Nanobody design against the RNA-binding protein Hfq

A lone phenylalanine marks this site on Hfq, an RNA-binding protein from an unclassified Acidobacteriota bacterium. It sits on a helix, and the rest of the site takes in several strands, a short helical turn and a proline-rich N-terminal loop. All structures and outcomes here are computed, so every statement about binding is a prediction from a model, not a measurement.

Target sequence: MNEARPKNPNERPAEAVQDDFLNRLRREQTPVTVLLTDGSRLAGRVKSFDRFSILLESQGQEQLLFKHAIASIAPSPTKAT

Starting nanobody: QVQLQESGGGLVQAGGSLRLSCAASEHTSNFFFMGWFRQAPGKEREFVAAINWSGDSTYYADSVKGRFTISRDNAKRTQYLQMSSLKPEDTAVYYCAALGYFLNGLSERAAHYWGQGTQVTVSS

Numbering runs sequentially along each chain and follows no antibody scheme. Each variant makes two swaps in the incumbent, the best binder so far, which at first is the starting nanobody.

Variant 1. Changing phenylalanine 102 to isoleucine and leucine 103 to glycine, both in CDR3, is predicted to be severely damaging. In the incumbent, Phe102 rests on target Pro13, while Leu103 packs against target Lys67, Ile70 and Ile73 and shares a backbone hydrogen bond with Ala71. The variant has no reliable pose. Glycine removes a hydrophobic side chain and loosens the loop, which may explain much of the loss.

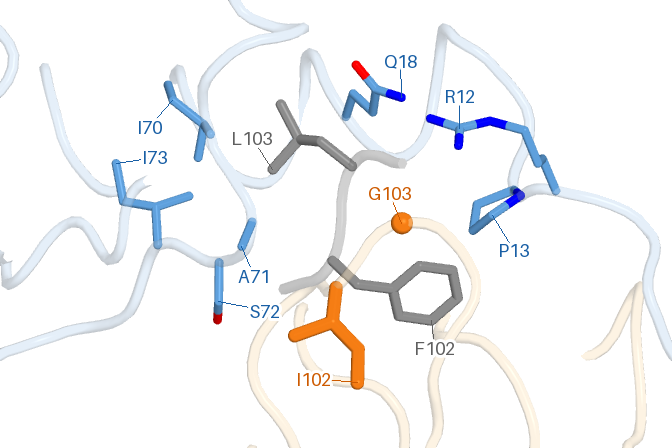
Leucine 103 to glycine and phenylalanine 102 to isoleucine near target Pro13, Ile70 and Ile73, with old side chains gray, new ones orange and target residues blue. Here and below, any dashes link polar atoms that lie close in one sampled model; the text counts only contacts that most of the models share.

Variant 2. With serine 29 to asparagine in CDR1 and asparagine 104 to glutamate in CDR3, predicted affinity falls sharply. Ser29 has no steady contact, but Asn104 hydrogen-bonds to the backbone of target Lys67, His68 and Ile70. The model cannot place the variant with confidence. Glutamate's side chain cannot donate hydrogen bonds to backbone carbonyls as an amide can, making it the likelier culprit.

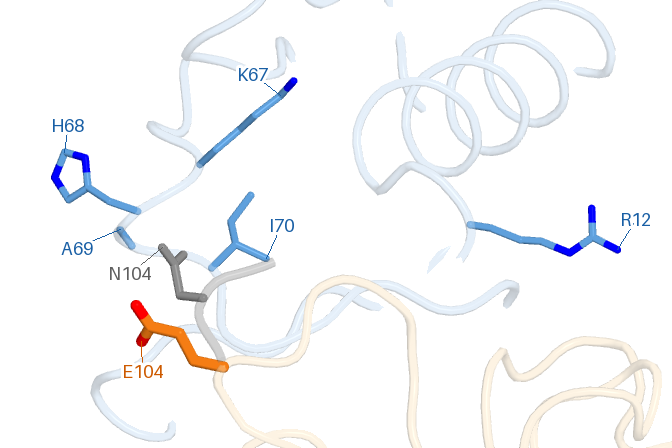
Asparagine 104 to glutamate beside target Lys67, His68 and Ile70.

Variant 3. Phenylalanine 32 to leucine in CDR1, together with arginine 109 to methionine in CDR3, makes the modelled interaction weaker. Arg109 hydrogen-bonds to the backbone of target Thr37 and Asp38, whereas methionine, lacking side-chain donors, only grazes that loop. Residue 32 moves from target Val17 to Ala74, and binder Phe31 leaves Ala74 for Phe21 and Arg24. The lost hydrogen bonds may outweigh this repacking.

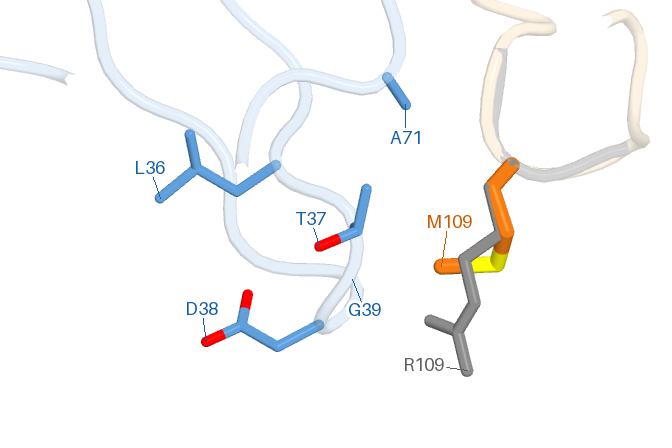
Arginine 109 to methionine by target Thr37, Asp38 and Gly39.

Variant 4. The CDR1 pair phenylalanine 32 to tyrosine and phenylalanine 33 to arginine is predicted to be highly deleterious. The original rings lie on target Val17 and Pro13 respectively, and no dependable pose emerges after the swaps. Arginine is the more drastic change, putting a charge where a ring meets a nonpolar proline.

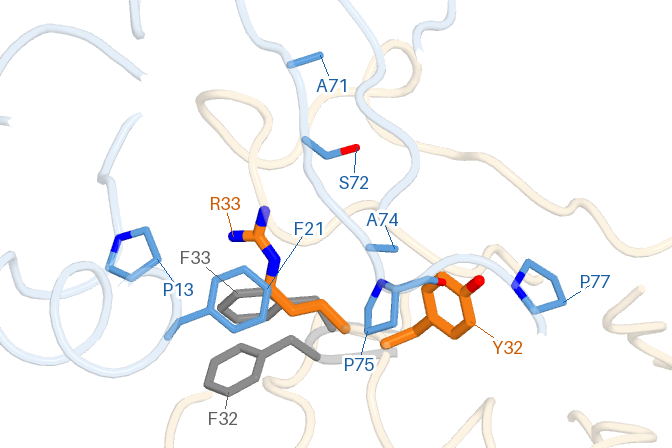
Phenylalanine 32 to tyrosine and phenylalanine 33 to arginine, overlaid on the incumbent's pose near target Pro13, Phe21 and Ala74.

Variant 5. Swapping phenylalanine 31 to aspartate in CDR1 and glycine 100 to phenylalanine in CDR3 makes predicted affinity plunge. Phe31 packs on target Ala74, and Gly100 just brushes the strand from Ser72 to Ala74. The variant's placement is uncertain. A carboxylate on a nonpolar patch could be responsible, as could a ring forced into a narrow gap.

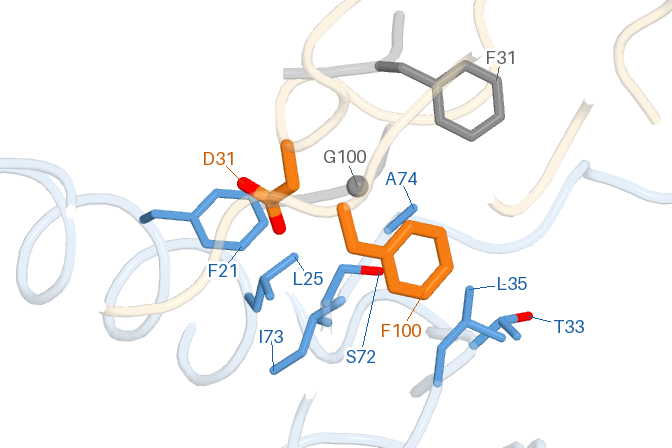
Glycine 100 to phenylalanine and phenylalanine 31 to aspartate, overlaid on the incumbent's pose near target Phe21, Ile73 and Ala74.

Variant 6. With phenylalanine 33 to histidine in CDR1 and leucine 106 to arginine in CDR3, the modelled interaction gets much weaker. Phe33 covers target Pro13, while Leu106 packs on target Pro9 and hydrogen-bonds to it through the backbone. No convincing pose remains, perhaps because both prolines now face more polar partners.

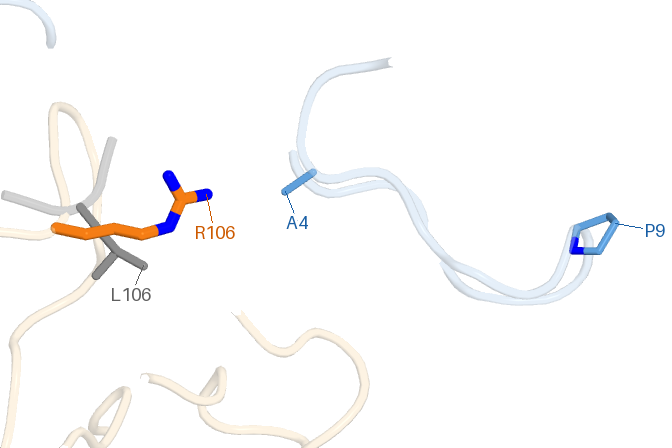
Leucine 106 to arginine next to target Ala4 and Pro9.

Variant 7. Phenylalanine 33 to tyrosine in CDR1 plus leucine 103 to valine in CDR3 is predicted to be very damaging. Tyr33 hardly reaches target Pro13. Val103 keeps target Lys67, Ile70 and the backbone bond to Ala71 but loses Ile73, and binder Tyr101 comes off target Val17. Valine seems too short for the space leucine fills.

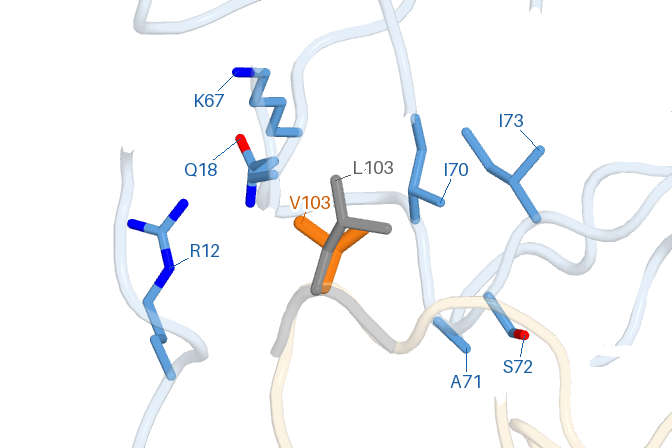
Leucine 103 to valine among target Lys67, Ile70 and Ile73.

Variant 8. Predicted affinity drops steeply with glycine 100 to lysine and tyrosine 101 to isoleucine, both in CDR3. Tyr101 spans target Pro13, Val17, Gln18 and Phe21, with hydrogen bonds to the backbone of Gln18 and Ile73. The variant finds no trustworthy pose. Lysine may crowd the target strand beside Gly100, and the effect of isoleucine cannot be separated from that.

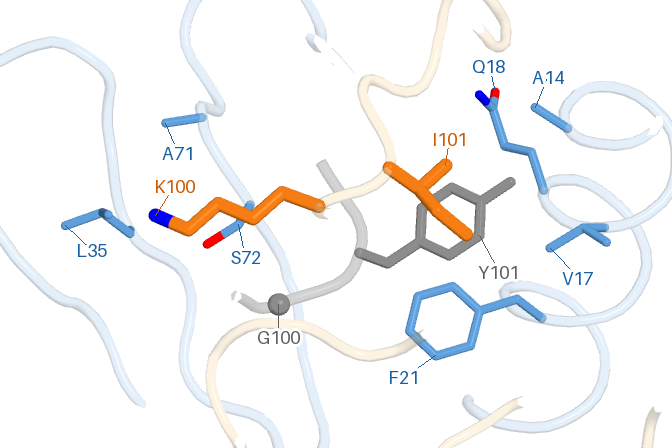
Tyrosine 101 to isoleucine and glycine 100 to lysine near target Val17, Gln18, Phe21 and Ser72.

Variant 9. Combining phenylalanine 32 to tyrosine in CDR1 with tyrosine 113 to phenylalanine in CDR3 is predicted to be advantageous. Tyr32 stays on target Val17. Phe113 packs on target Pro77, which the tyrosine only skims, so a less polar ring may suit that proline. The backbone of binder Leu99 also gains a hydrogen bond to target Ser72. Both swaps enter the incumbent, and the acceptance of Tyr32 points to Arg33 as the trouble in variant 4.

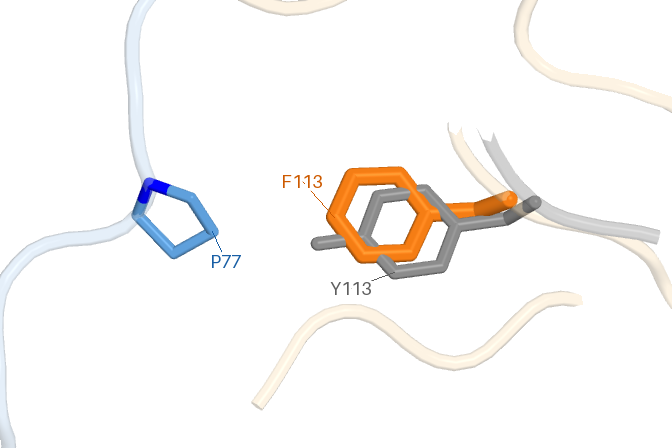
Tyrosine 113 to phenylalanine beside target Pro77.

Variant 10. With threonine 28 to leucine in CDR1 and tyrosine 101 to leucine in CDR3, the modelled interaction gets stronger. Residue 28 has no steady contact before or after. Leu101 gives up target Val17 and the hydrogen bond to Gln18, but adds packing on Leu22 and Ile73, suggesting a snugger hydrophobic fit between helix and strand. Binder Phe31 gains target Phe21 and Arg24, and binder Asn30 hydrogen-bonds to that arginine, although binder Val2, Phe33 and Thr58 lose contacts. Both swaps are carried forward.

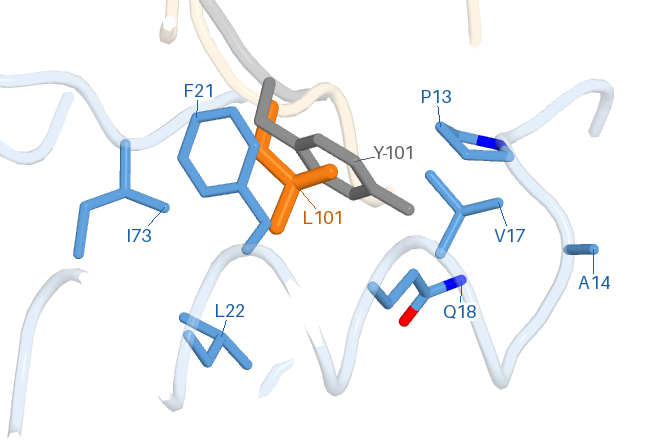
Tyrosine 101 to leucine among target Gln18, Phe21, Leu22 and Ile73.

Variant 11. Glycine 100 to valine and glycine 105 to asparagine, both in CDR3, are together predicted to be strongly deleterious. Gly100 lies lightly against target Ser72 to Ala74, and Gly105 makes a backbone hydrogen bond with target Glu11. The model settles on no clear pose. Either position may need glycine's small size or backbone freedom.

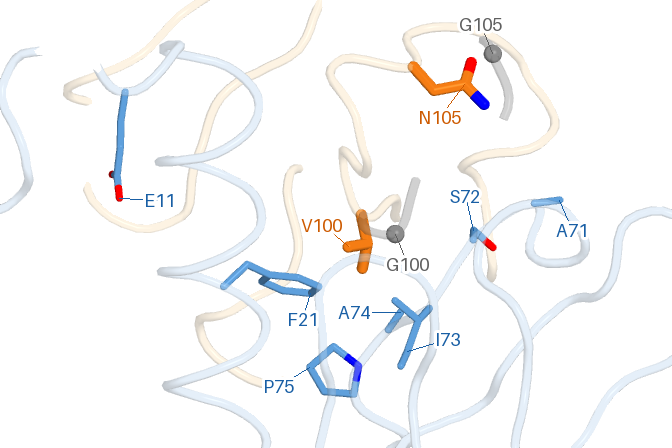
Glycine 100 to valine and glycine 105 to asparagine near target Glu11, Ser72 and Ile73.

Variant 12. On changing asparagine 30 to tyrosine in CDR1 and glycine 100 to serine in CDR3, predicted affinity falls a long way. The first swap removes the amide that hydrogen-bonds to target Arg24, and the second adds bulk beside the target's Ser72 strand. As with each earlier replacement of Gly100, the pose is unresolved, hinting that even serine does not fit.

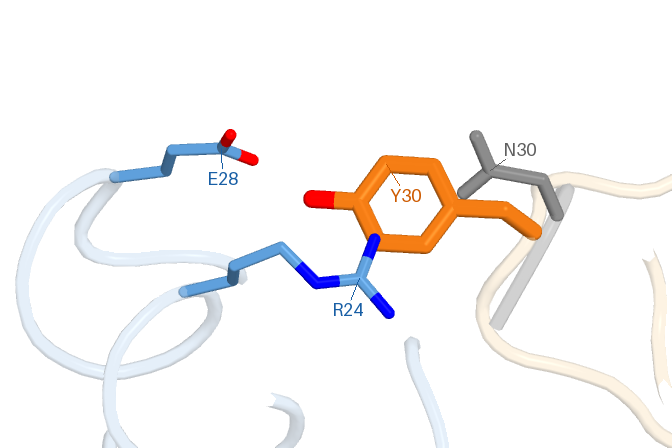
Asparagine 30 to tyrosine, overlaid on the incumbent's pose by target Arg24 and Glu28.

Variant 13. The CDR3 swaps phenylalanine 102 to isoleucine and alanine 111 to serine weaken the modelled interaction. Phe102 packs on target Arg12 and Pro13, while isoleucine leaves both and only grazes Ala71 and Ser72. Residue 111 is marginal to target Leu35 either way. Binder Leu101 also loses target Pro13 and Ile73, despite gains by its neighbours, so the ring may help hold CDR3 in shape.

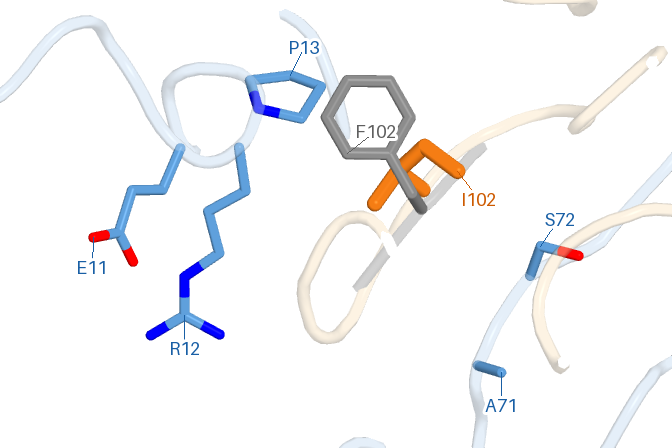
Phenylalanine 102 to isoleucine near target Arg12, Pro13, Ala71 and Ser72.

Variant 14. Phenylalanine 102 to tyrosine with arginine 109 to isoleucine, both in CDR3, is predicted to be heavily damaging. Tyr102 keeps target Arg12 and Pro13. Ile109 packs on target Thr37 and Ala71 but cannot make arginine's hydrogen bond to the Thr37 backbone, and binder Asn30 loses its bond to target Arg24. These polar losses may matter, though new contacts elsewhere leave the size of the drop only partly explained.

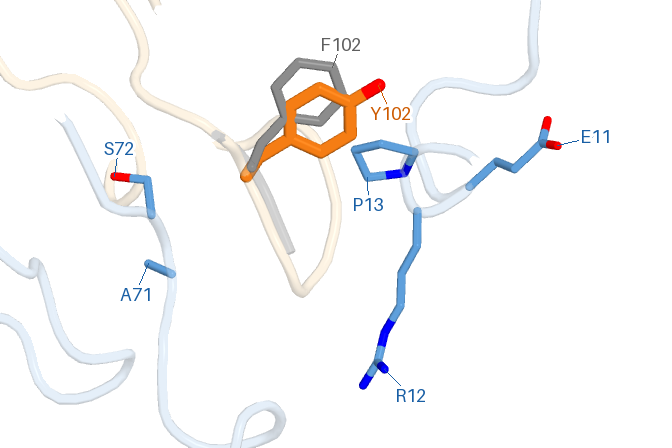
Phenylalanine 102 to tyrosine near target Glu11, Arg12 and Pro13.

Variant 15. The modelled interaction gets far weaker with phenylalanine 31 to proline and phenylalanine 33 to glutamine in CDR1. Phe31 by now nestles among target Phe21, Arg24, Leu25 and Pro75, while Phe33 only brushes Pro13 and Phe21. No credible pose is found. Proline probably cannot fill the ring's place and may also bend the loop.

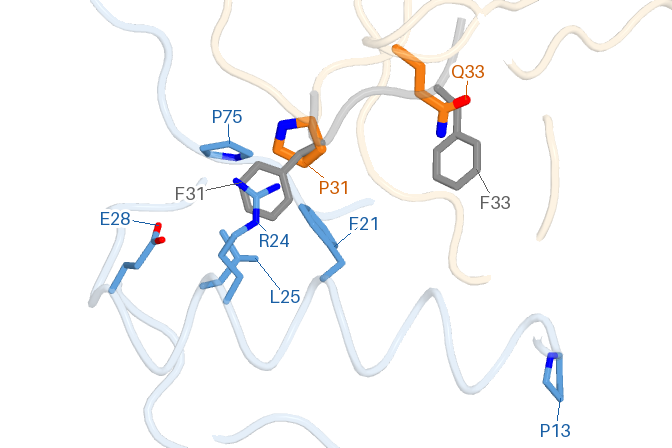
Phenylalanine 31 to proline and phenylalanine 33 to glutamine near target Pro13, Phe21, Arg24 and Leu25.

Variant 16. Leucine 99 to isoleucine and alanine 110 to threonine, both in CDR3, are predicted to be beneficial as a pair. Residue 99 has no steady contact in either form. Thr110 keeps alanine's backbone hydrogen bond to target Ser72 and adds packing on Ala71 and Ser72, plausibly filling a small gap. Binder Thr58, Lys65 and Arg109 regain hydrogen bonds to target Lys7, Asn8 and Asp38 respectively, while binder Asn104 loses one to His68. This becomes the incumbent.

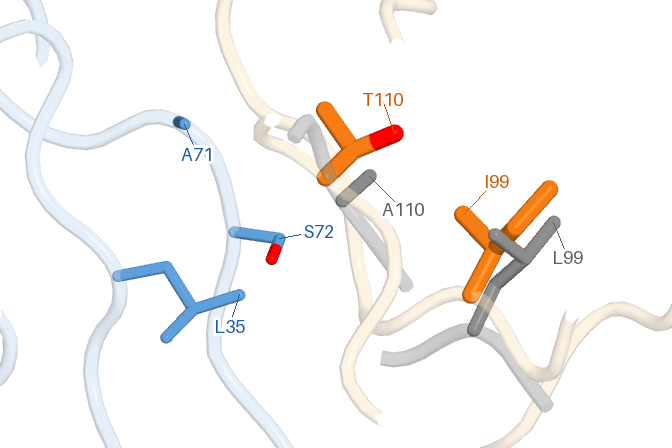
Alanine 110 to threonine and leucine 99 to isoleucine near target Leu35, Ala71 and Ser72.

Variant 17. With phenylalanine 31 to tyrosine in CDR1 and leucine 103 to valine in CDR3, predicted affinity falls greatly. Tyr31 retains all of phenylalanine's partners. Val103 loses packing on target Gln18 and a backbone hydrogen bond to Arg12, and binder Leu101 and Asn104 slip off target Leu22 and His68. As in variant 7, the shorter side chain appears to loosen the middle of CDR3.

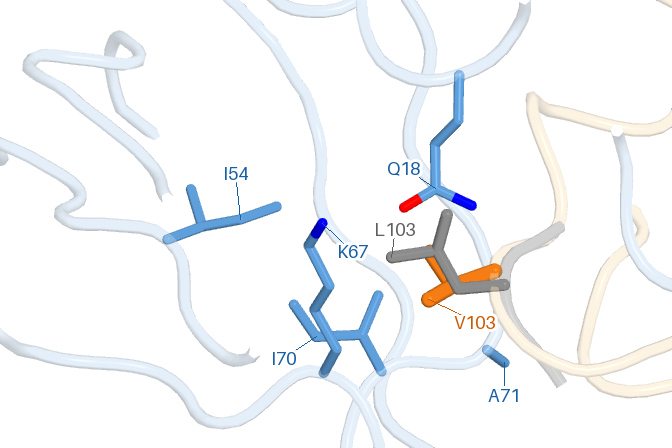
Leucine 103 to valine among target Gln18, Ile54, Lys67 and Ile70.

Variant 18. Phenylalanine 33 to arginine in CDR1 alongside phenylalanine 102 to tyrosine in CDR3 is predicted to be severely deleterious. Arg33 finds no steady partner, and Tyr102 leaves target Arg12 and Pro13. The pose shifts, pulling binder Phe47, Thr58 and Tyr59 off target Pro9 and Lys7. Since Tyr102 holds its place in variant 14, arginine is the likelier cause of the movement.

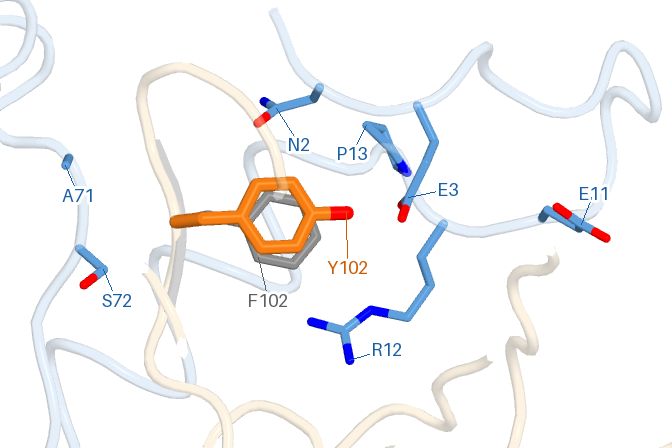
Phenylalanine 102 to tyrosine with target Arg12, Pro13, Ala71 and Ser72.

Variant 19. Changing serine 29 to glutamine and asparagine 30 to tyrosine in CDR1 leaves the modelled interaction much weaker. Gln29 loses serine's contact with target Pro75, and Tyr30 packs on target Arg24 instead of hydrogen-bonding to it. Binder Phe33 regains target Pro13, but this edge seems to prefer short polar side chains.

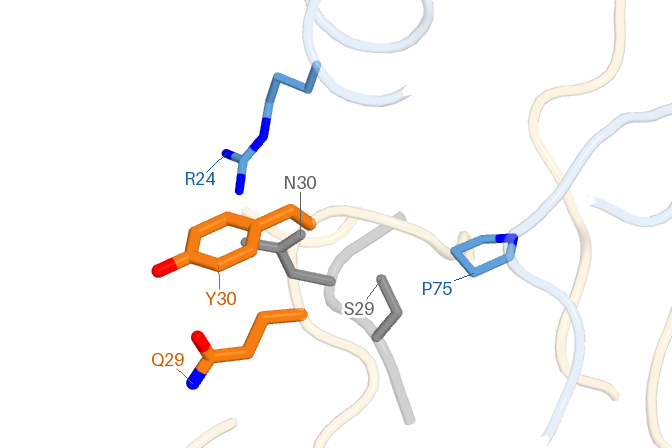
Asparagine 30 to tyrosine and serine 29 to glutamine beside target Arg24 and Pro75.

The best design overall is variant 16, which carries Leu28, Tyr32, Ile99, Leu101, Thr110 and Phe113. Its modelled interface is confident, and its predicted binding is far stronger than that of the starting nanobody.

Final nanobody: QVQLQESGGGLVQAGGSLRLSCAASEHLSNFYFMGWFRQAPGKEREFVAAINWSGDSTYYADSVKGRFTISRDNAKRTQYLQMSSLKPEDTAVYYCAAIGLFLNGLSERTAHFWGQGTQVTVSS

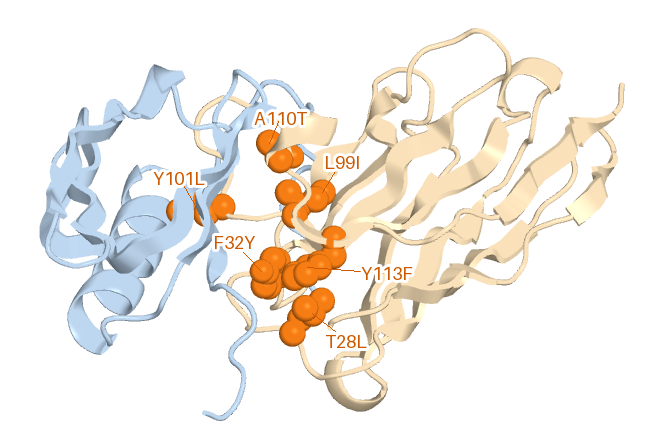
The whole final complex, with the target pale blue, the binder pale orange and side chains that differ from the start as orange spheres.

Because the swaps come in pairs, preferences at single positions are inferences. The predictions favor a hydrophobic CDR3 core: Leu101 between target Phe21, Leu22 and Ile73, Phe102 on Arg12 and Pro13, and Leu103 against Gln18, Lys67 and Ile70. Around it they favor side-chain hydrogen-bond donors, with binder Asn104 at the target's Lys67 and Ile70 backbone and Arg109 at Thr37 and Asp38. Binder Thr110 suits target Ala71 and Ser72, while Leu106 and Phe113 give target Pro9 and Pro77 nonpolar partners. In CDR1, the models favor Phe31 against target Phe21 and Leu25, Asn30 at Arg24, and Tyr32, which ends up on Ala74 and hydrogen-bonded to the Pro75 backbone. They disfavor any side chain at binder position 100, shortening Leu103, making position 109 nonpolar, putting charge at 31, 104 or 106, and replacing Phe33, however light its contact with the target.